# A nanobody at the surface of archaemetzincin

The starting design was a 113-residue nanobody, modelled against archaemetzincin, a zinc metalloprotease from Archaea.

Target sequence: MIPDGEAGRALKPALSIFPGMRLALFHDRRSMADVACLKAALEDCYGTFGLRVEERGYLYVPFQGQKLNAAMLLKHLDRTVEREKVLWLLSSELFYPGIGAVFGCCTDRVALLDSRLDPEVLAKEARHEVGHLLGLGHCQKTCVMSLSQTEERAREKPSRLCDSCAARLRSEISL

Starting nanobody: QVQLVESGGGLVQPGRSLRLSCAASGYIVSSGYSAWYRQAPGKQRELVASIYKSGSTDYADSVKGRFTISRDNGKNTVYLQMNSLKPEDTAVYYCNVGSHGYWGQGTQVTVSS

Computed backbone of the complex, before any changes:
Amino acid sequence: MIPDGEAGRALKPALSIFPGMRLALFHDRRSMADVACLKAALEDCYGTFGLRVEERGYLYVPFQGQKLNAAMLLKHLDRTVEREKVLWLLSSELFYPGIGAVFGCCTDRVALLDSRLDPEVLAKEARHEVGHLLGLGHCQKTCVMSLSQTEERAREKPSRLCDSCAARLRSEISL
Amino acid sequence: QVQLVESGGGLVQPGRSLRLSCAASGYIVSSGYSAWYRQAPGKQRELVASIYKSGSTDYADSVKGRFTISRDNGKNTVYLQMNSLKPEDTAVYYCNVGSHGYWGQGTQVTVSS
Repeated sequence: MIPDGEAGRALKPALSIFPGMRLALFHDRRSMADVACLKAALEDCYGTFGLRVEERGYLYVPFQGQKLNAAMLLKHLDRTVEREKVLWLLSSELFYPGIGAVFGCCTDRVALLDSRLDPEVLAKEARHEVGHLLGLGHCQKTCVMSLSQTEERAREKPSRLCDSCAARLRSEISL
Repeated sequence: QVQLVESGGGLVQPGRSLRLSCAASGYIVSSGYSAWYRQAPGKQRELVASIYKSGSTDYADSVKGRFTISRDNGKNTVYLQMNSLKPEDTAVYYCNVGSHGYWGQGTQVTVSS
């Protein structure tokens, strides 16, 4: 059905969206206001790599308290939303056992982010966590992938990938 | 459940070599990003070496040319070969797989004359 002449560069153009480049964006009860802004910030940063962010709405948080265990939340998220890459916005302080307080954390498929961060910082940290989901590690250059352990350091770092990380991302997503 | 077992640390003289191993179970190391980090007393944890899903590698400037990260997919293990060790390499070394999701308990490397 698809003419080879126009689709010769791709057998099916819809397959140019690699499954790892779709991101399901969930939020808790109190983080909803940030969702559209973060979707825009993520697609502005990663859209040229084919990222599409799908707003998926509310995901119930089965834990109580102002400080939530990130390891348990990641495990819960991994079990609750299968096969998709996921970012879950949580209006709670996150801690990881053995590491301490974190703004966010992730595996190679699911990520958490503390949505109480100042909006500028929140957008940067969302880009940071999604960079990990897409296969990037930390960067030691001036880059959104730089490790930031304080809100002040996160505010000071760039909001975008450095050239090296962008090139790395292109190489890793073509696998 | 993911488990990481680091080994290979120790006390060595400057100029010598060590090989760190990070044996993983419950996570396939070839399916994603793996790295070695280190943390000296009173300092921030720093990235030492990375190996990507593709097999491509990156290194901190301070270790480039001396350290090599690799993996053996059959043994599901990530390695750090550390040659020409210097006193400033003294730190606890941590294996990380699955980005920030899984960490080892660390192995001490001490380089002292």

Residues are numbered sequentially along each chain, not by an antibody convention. Every structure here was computed, as was every verdict on whether a swap helped, hurt or preserved binding; nothing was measured.

The nanobody used all three binding loops. In CDR1, Tyr27 hydrogen-bonded to the target's Asp108, and Tyr33 lay against its Gly137. In CDR2, Tyr52 rested on the target's Leu136, Arg168 and Glu172, with Ser54, Ser56 and Asp58 making polar contacts to the two charged residues. CDR3, from Ser99 to Tyr102, met the target's Tyr96, Cys106, Thr107, His132 and His138. The framework residues Tyr37 and Leu47 also reached that last histidine.

Each variant carried one swap and was compared with the template, meaning the best design up to that point.

## CDR3 beside the target's histidines

His100Glu was a probable improvement in predicted binding. The binder's histidine had packed against and hydrogen-bonded to the target's His132 and His138. Glutamate kept those contacts and also settled against the target's strand at Cys106, with a hydrogen bond between the two backbones. Elsewhere, the binder's Tyr27 came to rest on Asp108.

The new carboxylate lay close to the target's Glu129, and like charges normally repel. The closer fit to the strand, along with the ability of histidines to donate hydrogen bonds to an acid, may have outweighed that cost. This variant became the template.

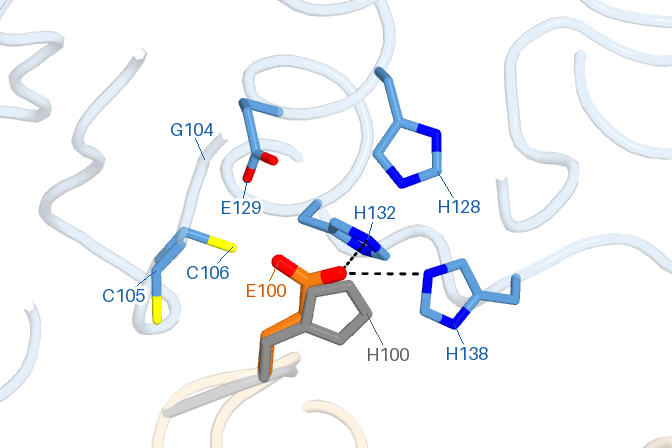
His100Glu near the target's Cys106, Glu129, His132 and His138, with the old side chain in gray, the new one in orange and target residues in blue. These views use one predicted model apiece and draw its polar contacts as dashes; only those that persist from model to model count as bonds in the text.

## The tyrosines of CDR1 and CDR2

With Tyr27Val, the binder likely ranked below the template. The tyrosine had both leaned on the target's Asp108 and hydrogen-bonded to it. Valine is short and has no polar group in its side chain, and it made no lasting contact with the target.

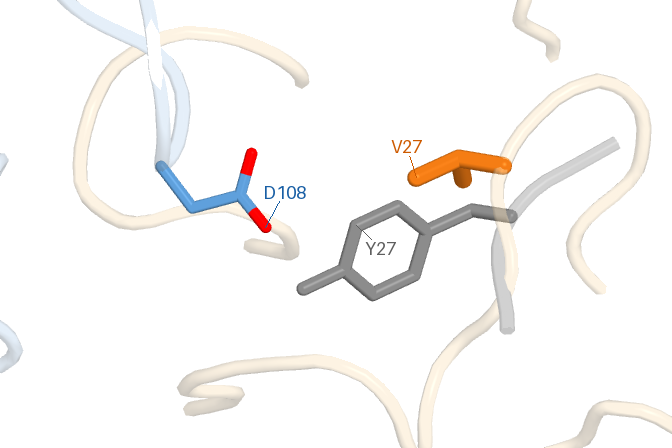
Tyr27Val beside the target's Asp108.

The Tyr27Asn variant was dropped, since it was predicted to bind less well. Asparagine can donate a hydrogen bond, yet it too failed to hold on to the target's Asp108. The binder's Ser31 picked up a bond to that aspartate, while its Glu100 lost both packing and backbone pairing with the target's Cys106. Polarity alone was apparently no substitute for the reach and flat surface of tyrosine.

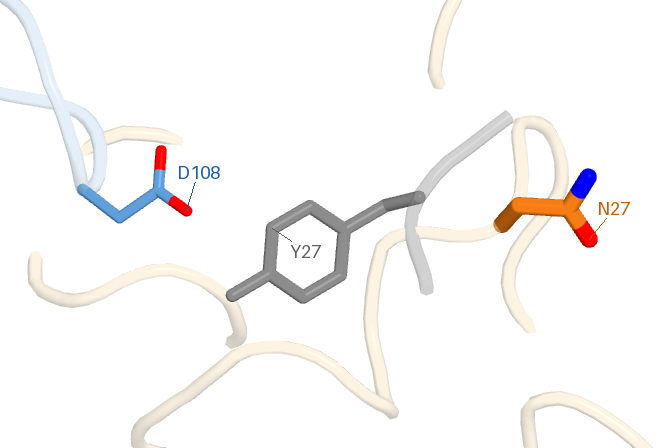
Tyr27Asn beside the target's Asp108.

Tyr52Gln brought a large probable impairment. The binder's ring had spanned the target's loop residue Leu136 and its helical residues Arg168 and Glu172. With glutamine, the complex could not be modelled reliably, so there were no new contacts to interpret. One reasonable inference is that a flexible amide could not replace a broad ring lying across several side chains.

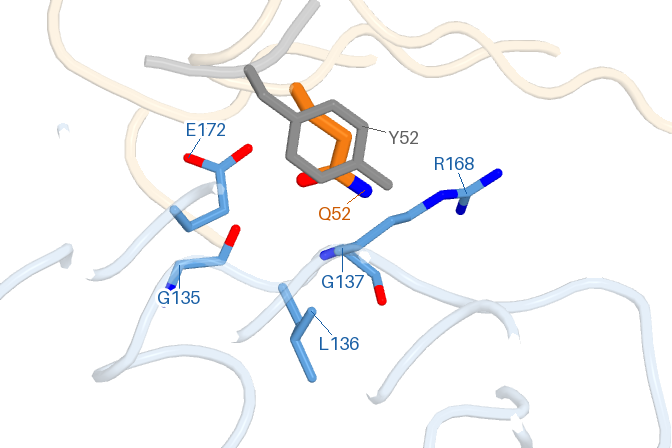
Tyr52Gln with the target's Leu136, Arg168, Glu172 and nearby loop residues.

With Tyr33Asn, predicted binding fell below that of the template. Tyrosine had covered the target's Gly137, where the absence of a side chain lets a ring approach the backbone. Asparagine instead hydrogen-bonded to the backbone of the target's Gly135, and the binder's Tyr52 took up contact with Gly137.

Other contacts disappeared: the binder's Tyr27 stopped packing on Asp108, its Gln44 lost a hydrogen bond to Gln149, and the backbone of its Ser54 lost one to Glu172. The new bond seemingly did not repay these scattered losses.

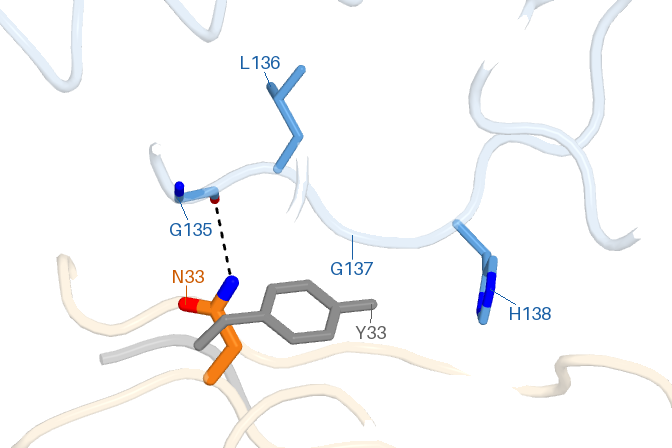
Tyr33Asn beside the target's loop from Gly135 to His138.

The Tyr52Trp variant was expected to bind far worse and was discarded. Tryptophan preserved aromatic character at the position facing the target's Leu136, Arg168 and Glu172, but no trustworthy arrangement of the complex emerged. Taken with the glutamine result, this suggested a need for tyrosine's particular size and shape, and perhaps its hydroxyl.

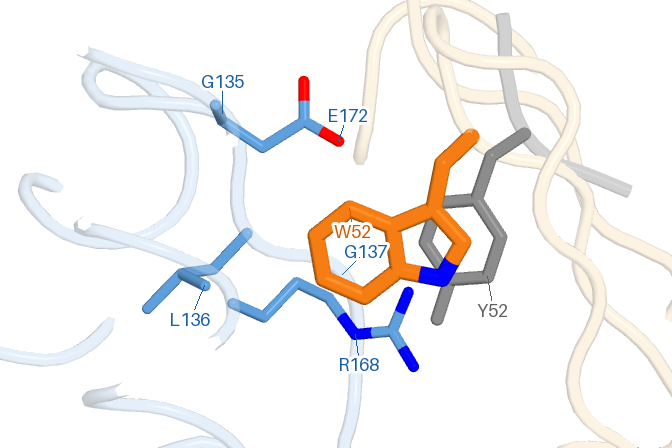
Tyr52Trp with the target's Leu136, Arg168, Glu172 and nearby loop residues.

## CDR3 along the target's strand and loops

Gly101Ala counted as a probable improvement. The binder's glycine had made backbone hydrogen bonds to the target's Tyr96 and Cys106. Alanine retained both and added packing against Thr107. Next door, the binder's Glu100 gained contact with the target's Cys105 and a further hydrogen bond to the backbone of Cys106.

A methyl group can fill a small gap and also restrict a flexible backbone, and either effect could have helped here. Ala101 joined Glu100 in the template.

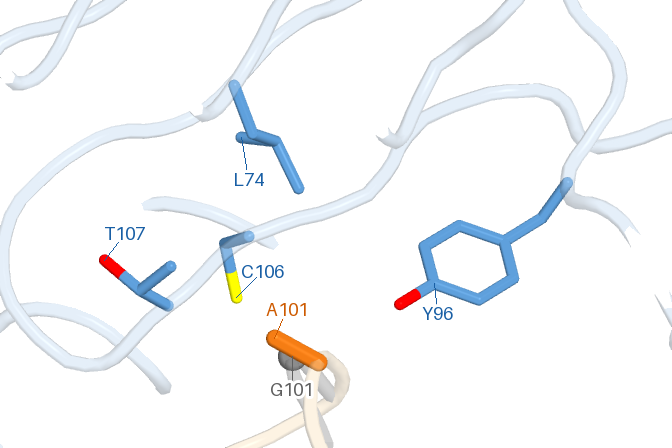
Gly101Ala among the target's Leu74, Tyr96, Cys106 and Thr107.

With Ser99Tyr, the binder likely ranked above the template. By this stage the serine rested only on the target's Thr107. Tyrosine reached much farther, lying against Asp108, His132, Gly135, Leu136 and Gly137 and hydrogen-bonding to the backbone of Gly135. The binder's Tyr52 also gained packing and a hydrogen bond at Gly137, although its Ser54 lost a backbone bond to the target's Glu172.

This glycine-rich stretch of the target plausibly suited tyrosine because it offered both room for a ring and exposed backbone for a hydroxyl. Tyr99 was carried forward.

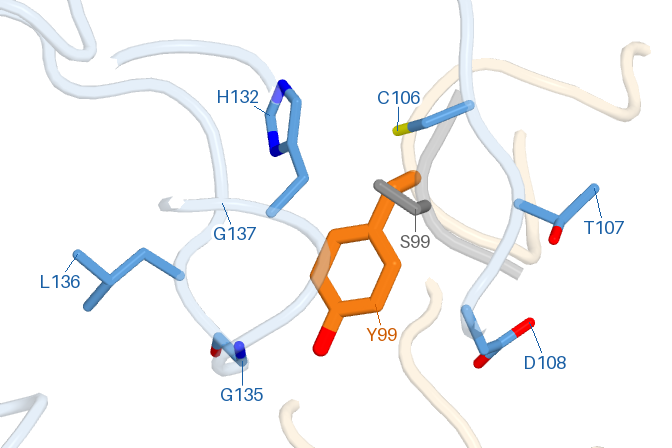
Ser99Tyr with the target's Thr107, Asp108, His132 and the loop from Gly135 to Gly137.

The Gly98Asn variant gave no predicted gain or loss, and the template stayed as it was. The binder's glycine had only grazed the target's Cys106, Thr107 and Asp108. Asparagine packed against the last two and hydrogen-bonded to the backbone of Asp108. However, the binder's Tyr27 lost its hold on that same aspartate, and its Tyr52 no longer packed on Gly137. The gains and losses may simply have cancelled.

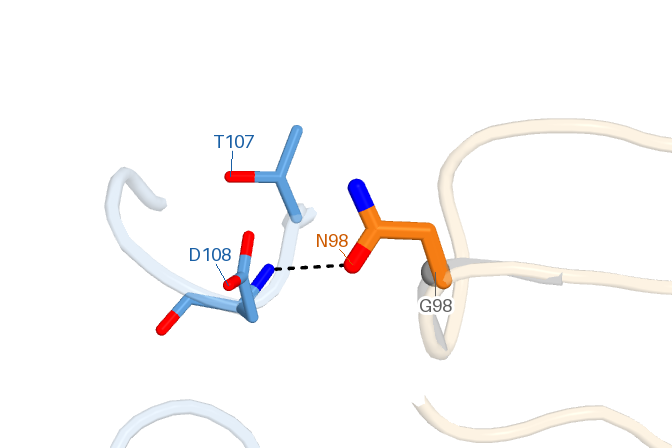
Gly98Asn beside the target's Thr107 and Asp108.

Ala101Asn was a probable impairment. Locally it looked productive: asparagine kept alanine's backbone bonds and its contact with the target's Thr107, while adding packing on Leu74 and another hydrogen bond to Tyr96. The binder's Asp58 also regained a salt bridge to the target's Arg168 that had lapsed since the start.

Against this, the binder's Tyr27 let go of Asp108. The contacts did not fully explain the result, but the site may have had room for a methyl and not for an amide without shifting the binder.

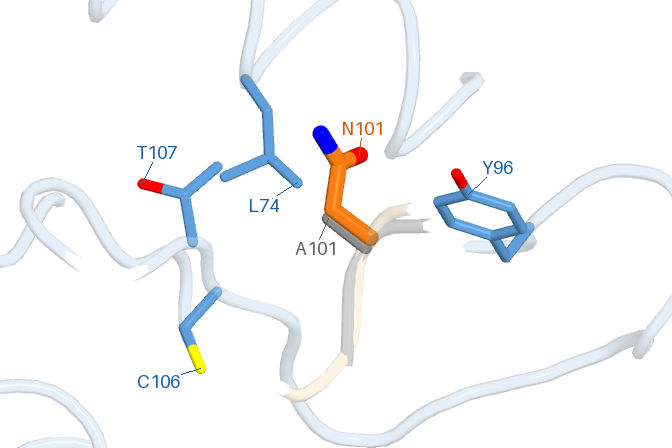
Ala101Asn among the target's Leu74, Tyr96, Cys106 and Thr107.

With Gly98Ala, the binder likely ranked alongside the template, which kept its glycine. The added methyl turned a glancing contact into packing on the target's Thr107. Meanwhile, the binder's Tyr27 stopped packing on Asp108, and its Glu100 lost backbone pairing with Cys106. As with asparagine at this position, a local gain came with losses nearby.

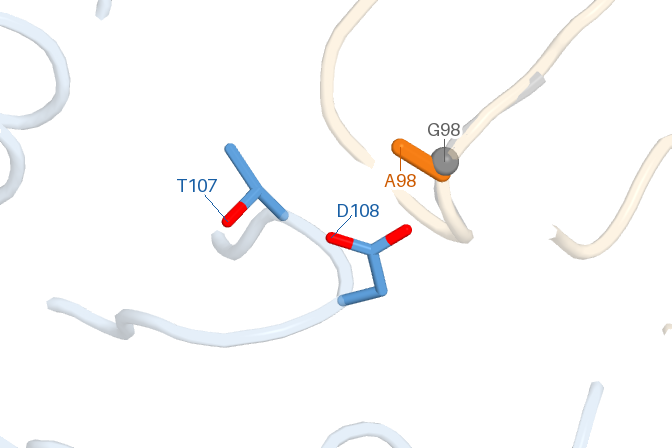
Gly98Ala beside the target's Thr107 and Asp108.

The Tyr99Thr variant was predicted to bind much worse and was set aside. Threonine still touched the target's His132 and Gly135, but it lost tyrosine's hydrogen bond and its reach to Asp108, Leu136 and Gly137. The binder's Tyr27 left Asp108, and its Tyr52 stopped packing on Gly137. New backbone bonds from the binder's Lys53 and Ser54 to the target's Glu172 did not rescue it.

Serine and threonine both carry a hydroxyl and both fared worse than tyrosine, which pointed to the importance of the ring and the reach it provides.

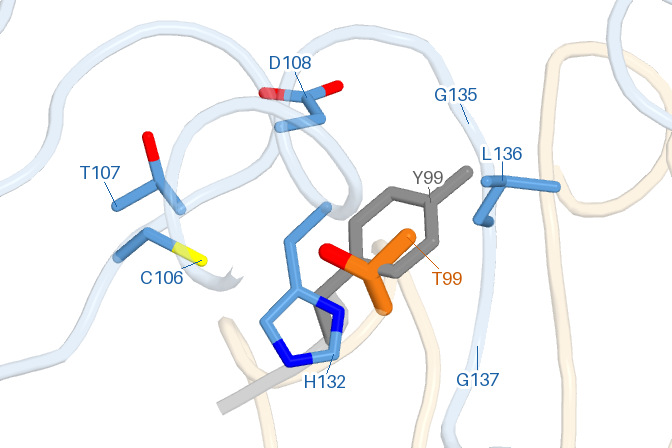
Tyr99Thr with the target's Asp108, His132 and the loop from Gly135 to Gly137.

Glu100Gly amounted to a large probable impairment. In this template, the binder's glutamate packed on the target's Cys105, Cys106 and His132 and hydrogen-bonded to the last two. Glycine merely brushed the cysteines, and even the backbone pairing was gone. The binder's Tyr27 also lost Asp108.

Removing the like charge near the target's Glu129 was therefore no net benefit. The side chain probably both filled the site and helped position the CDR3 backbone against the strand.

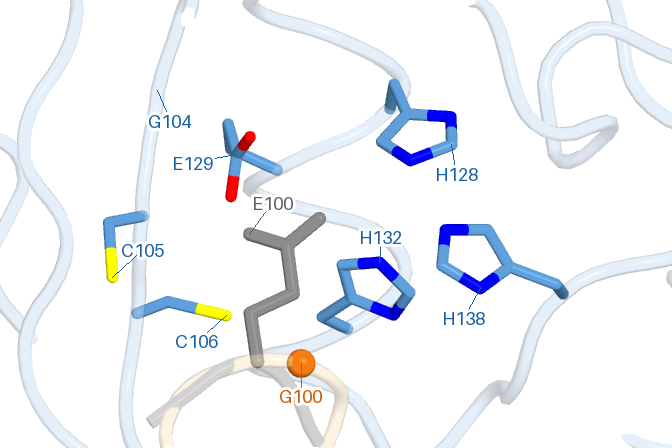
Glu100Gly near the target's Cys105, Cys106, Glu129 and His132.

## Around the target's Arg168, Asp108 and Tyr96

With Thr57Glu, predicted binding stayed about level, and the swap was not adopted. A glutamate in CDR2 might be expected to pair with the target's Arg168, but it remained as marginal a contact as the threonine had been. Opposite charges evidently offered little when the side chains scarcely met.

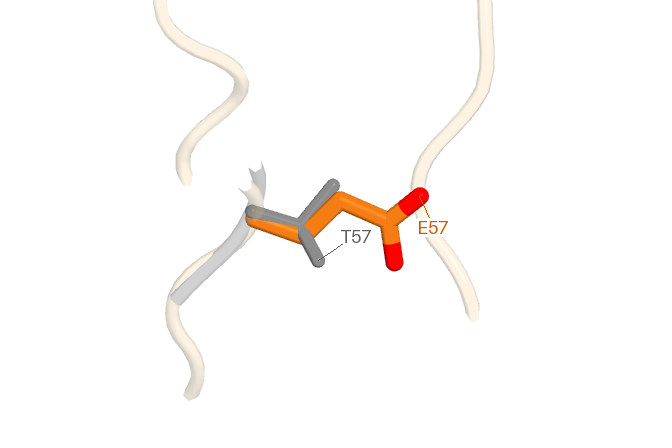
Thr57Glu, with no target residue close enough to be drawn.

The Tyr27Lys variant was expected to bind less well and was dropped. Lysine could in principle form a salt bridge with the target's Asp108, yet it made no persistent contact, and tyrosine's packing and hydrogen bond were both lost. Like valine and asparagine, it lacked the rigid ring that probably held a hydrogen-bond donor in the right place.

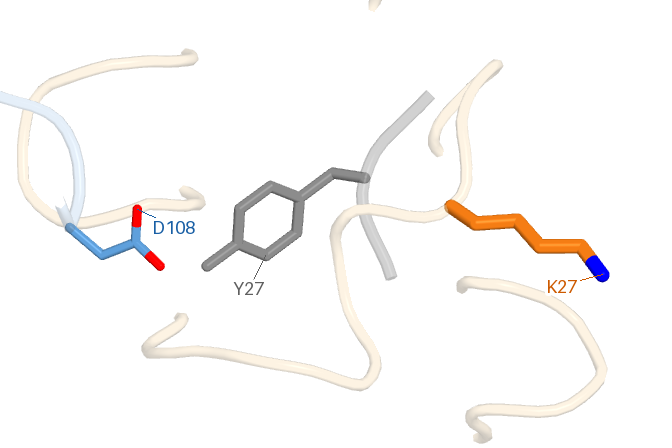
Tyr27Lys beside the target's Asp108.

Tyr102Arg was a probable impairment, and a large one. In this template the binder's tyrosine only skimmed the target's Tyr96 and Thr107, and arginine did the same. The binder's Ala101 gained packing on Tyr96, while its Glu100 lost a hydrogen bond to the backbone of Cys106 and its Tyr27 stopped packing on Asp108.

These modest changes did not account for so large a drop. The tyrosine may have supported the shape of CDR3, or a positive charge may have been unfavorable there.

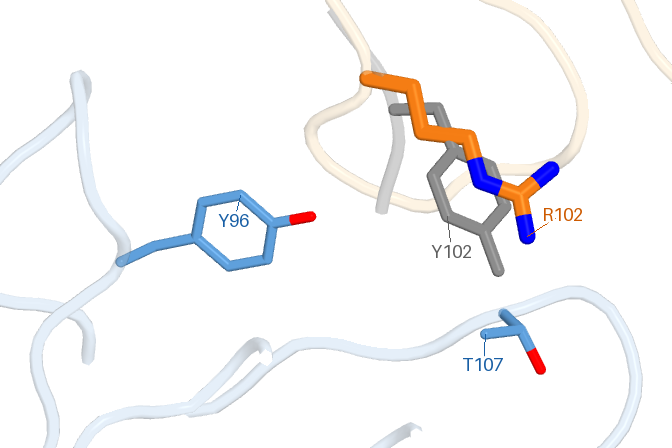
Tyr102Arg beside the target's Tyr96 and Thr107.

## What the target wants from a binder

The best design carried Ser99Tyr + His100Glu + Gly101Ala. It was predicted to bind far better than the starting nanobody, and its interface was modelled with confidence.

Final nanobody: QVQLVESGGGLVQPGRSLRLSCAASGYIVSSGYSAWYRQAPGKQRELVASIYKSGSTDYADSVKGRFTISRDNGKNTVYLQMNSLKPEDTAVYYCNVGYEAYWGQGTQVTVSS

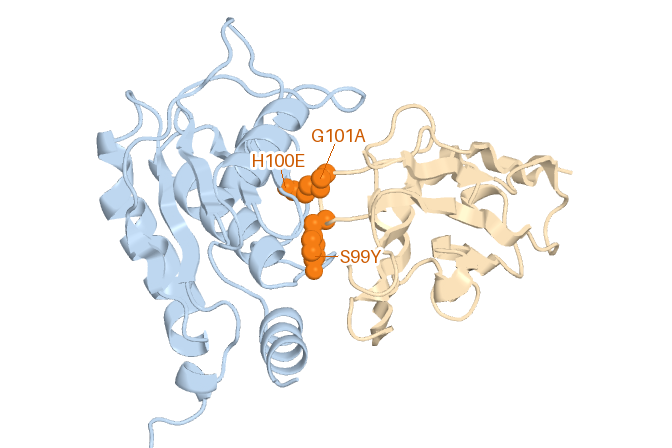
The final complex, with the target in pale blue, the binder in pale orange and the side chains that differ from the start as orange spheres.

The predictions favored a CDR3 with three distinct side chains in a row. Position 99 called for a large ring with a hydroxyl, able to cover the target's His132 and Gly135 to Gly137 and bond to the backbone there. Position 100 did best with glutamate, bridging His132 and the strand at Cys105 and Cys106 despite the nearby Glu129. Position 101 did best with a small methyl against Thr107, keeping its backbone bonds to Tyr96 and Cys106.

Around this core, the predictions favored keeping the binder's tyrosines: Tyr27 at the target's Asp108, Tyr33 over Gly137, and especially Tyr52 across Leu136, Arg168 and Glu172. Tyr102 was also worth retaining despite its slight direct contact. The binder's Tyr37, Gln44, Leu47, Ser54, Ser56 and Trp103 completed the interface but were never swapped, so their preferences remained unknown. Positions 57 and 98 tolerated the swaps tried without benefit.

The changes to avoid, by these predictions, were shrinking position 99 or 100, enlarging position 101 to an amide, and replacing an interface tyrosine merely because another residue offered a complementary charge, a hydrogen bond or a bigger ring.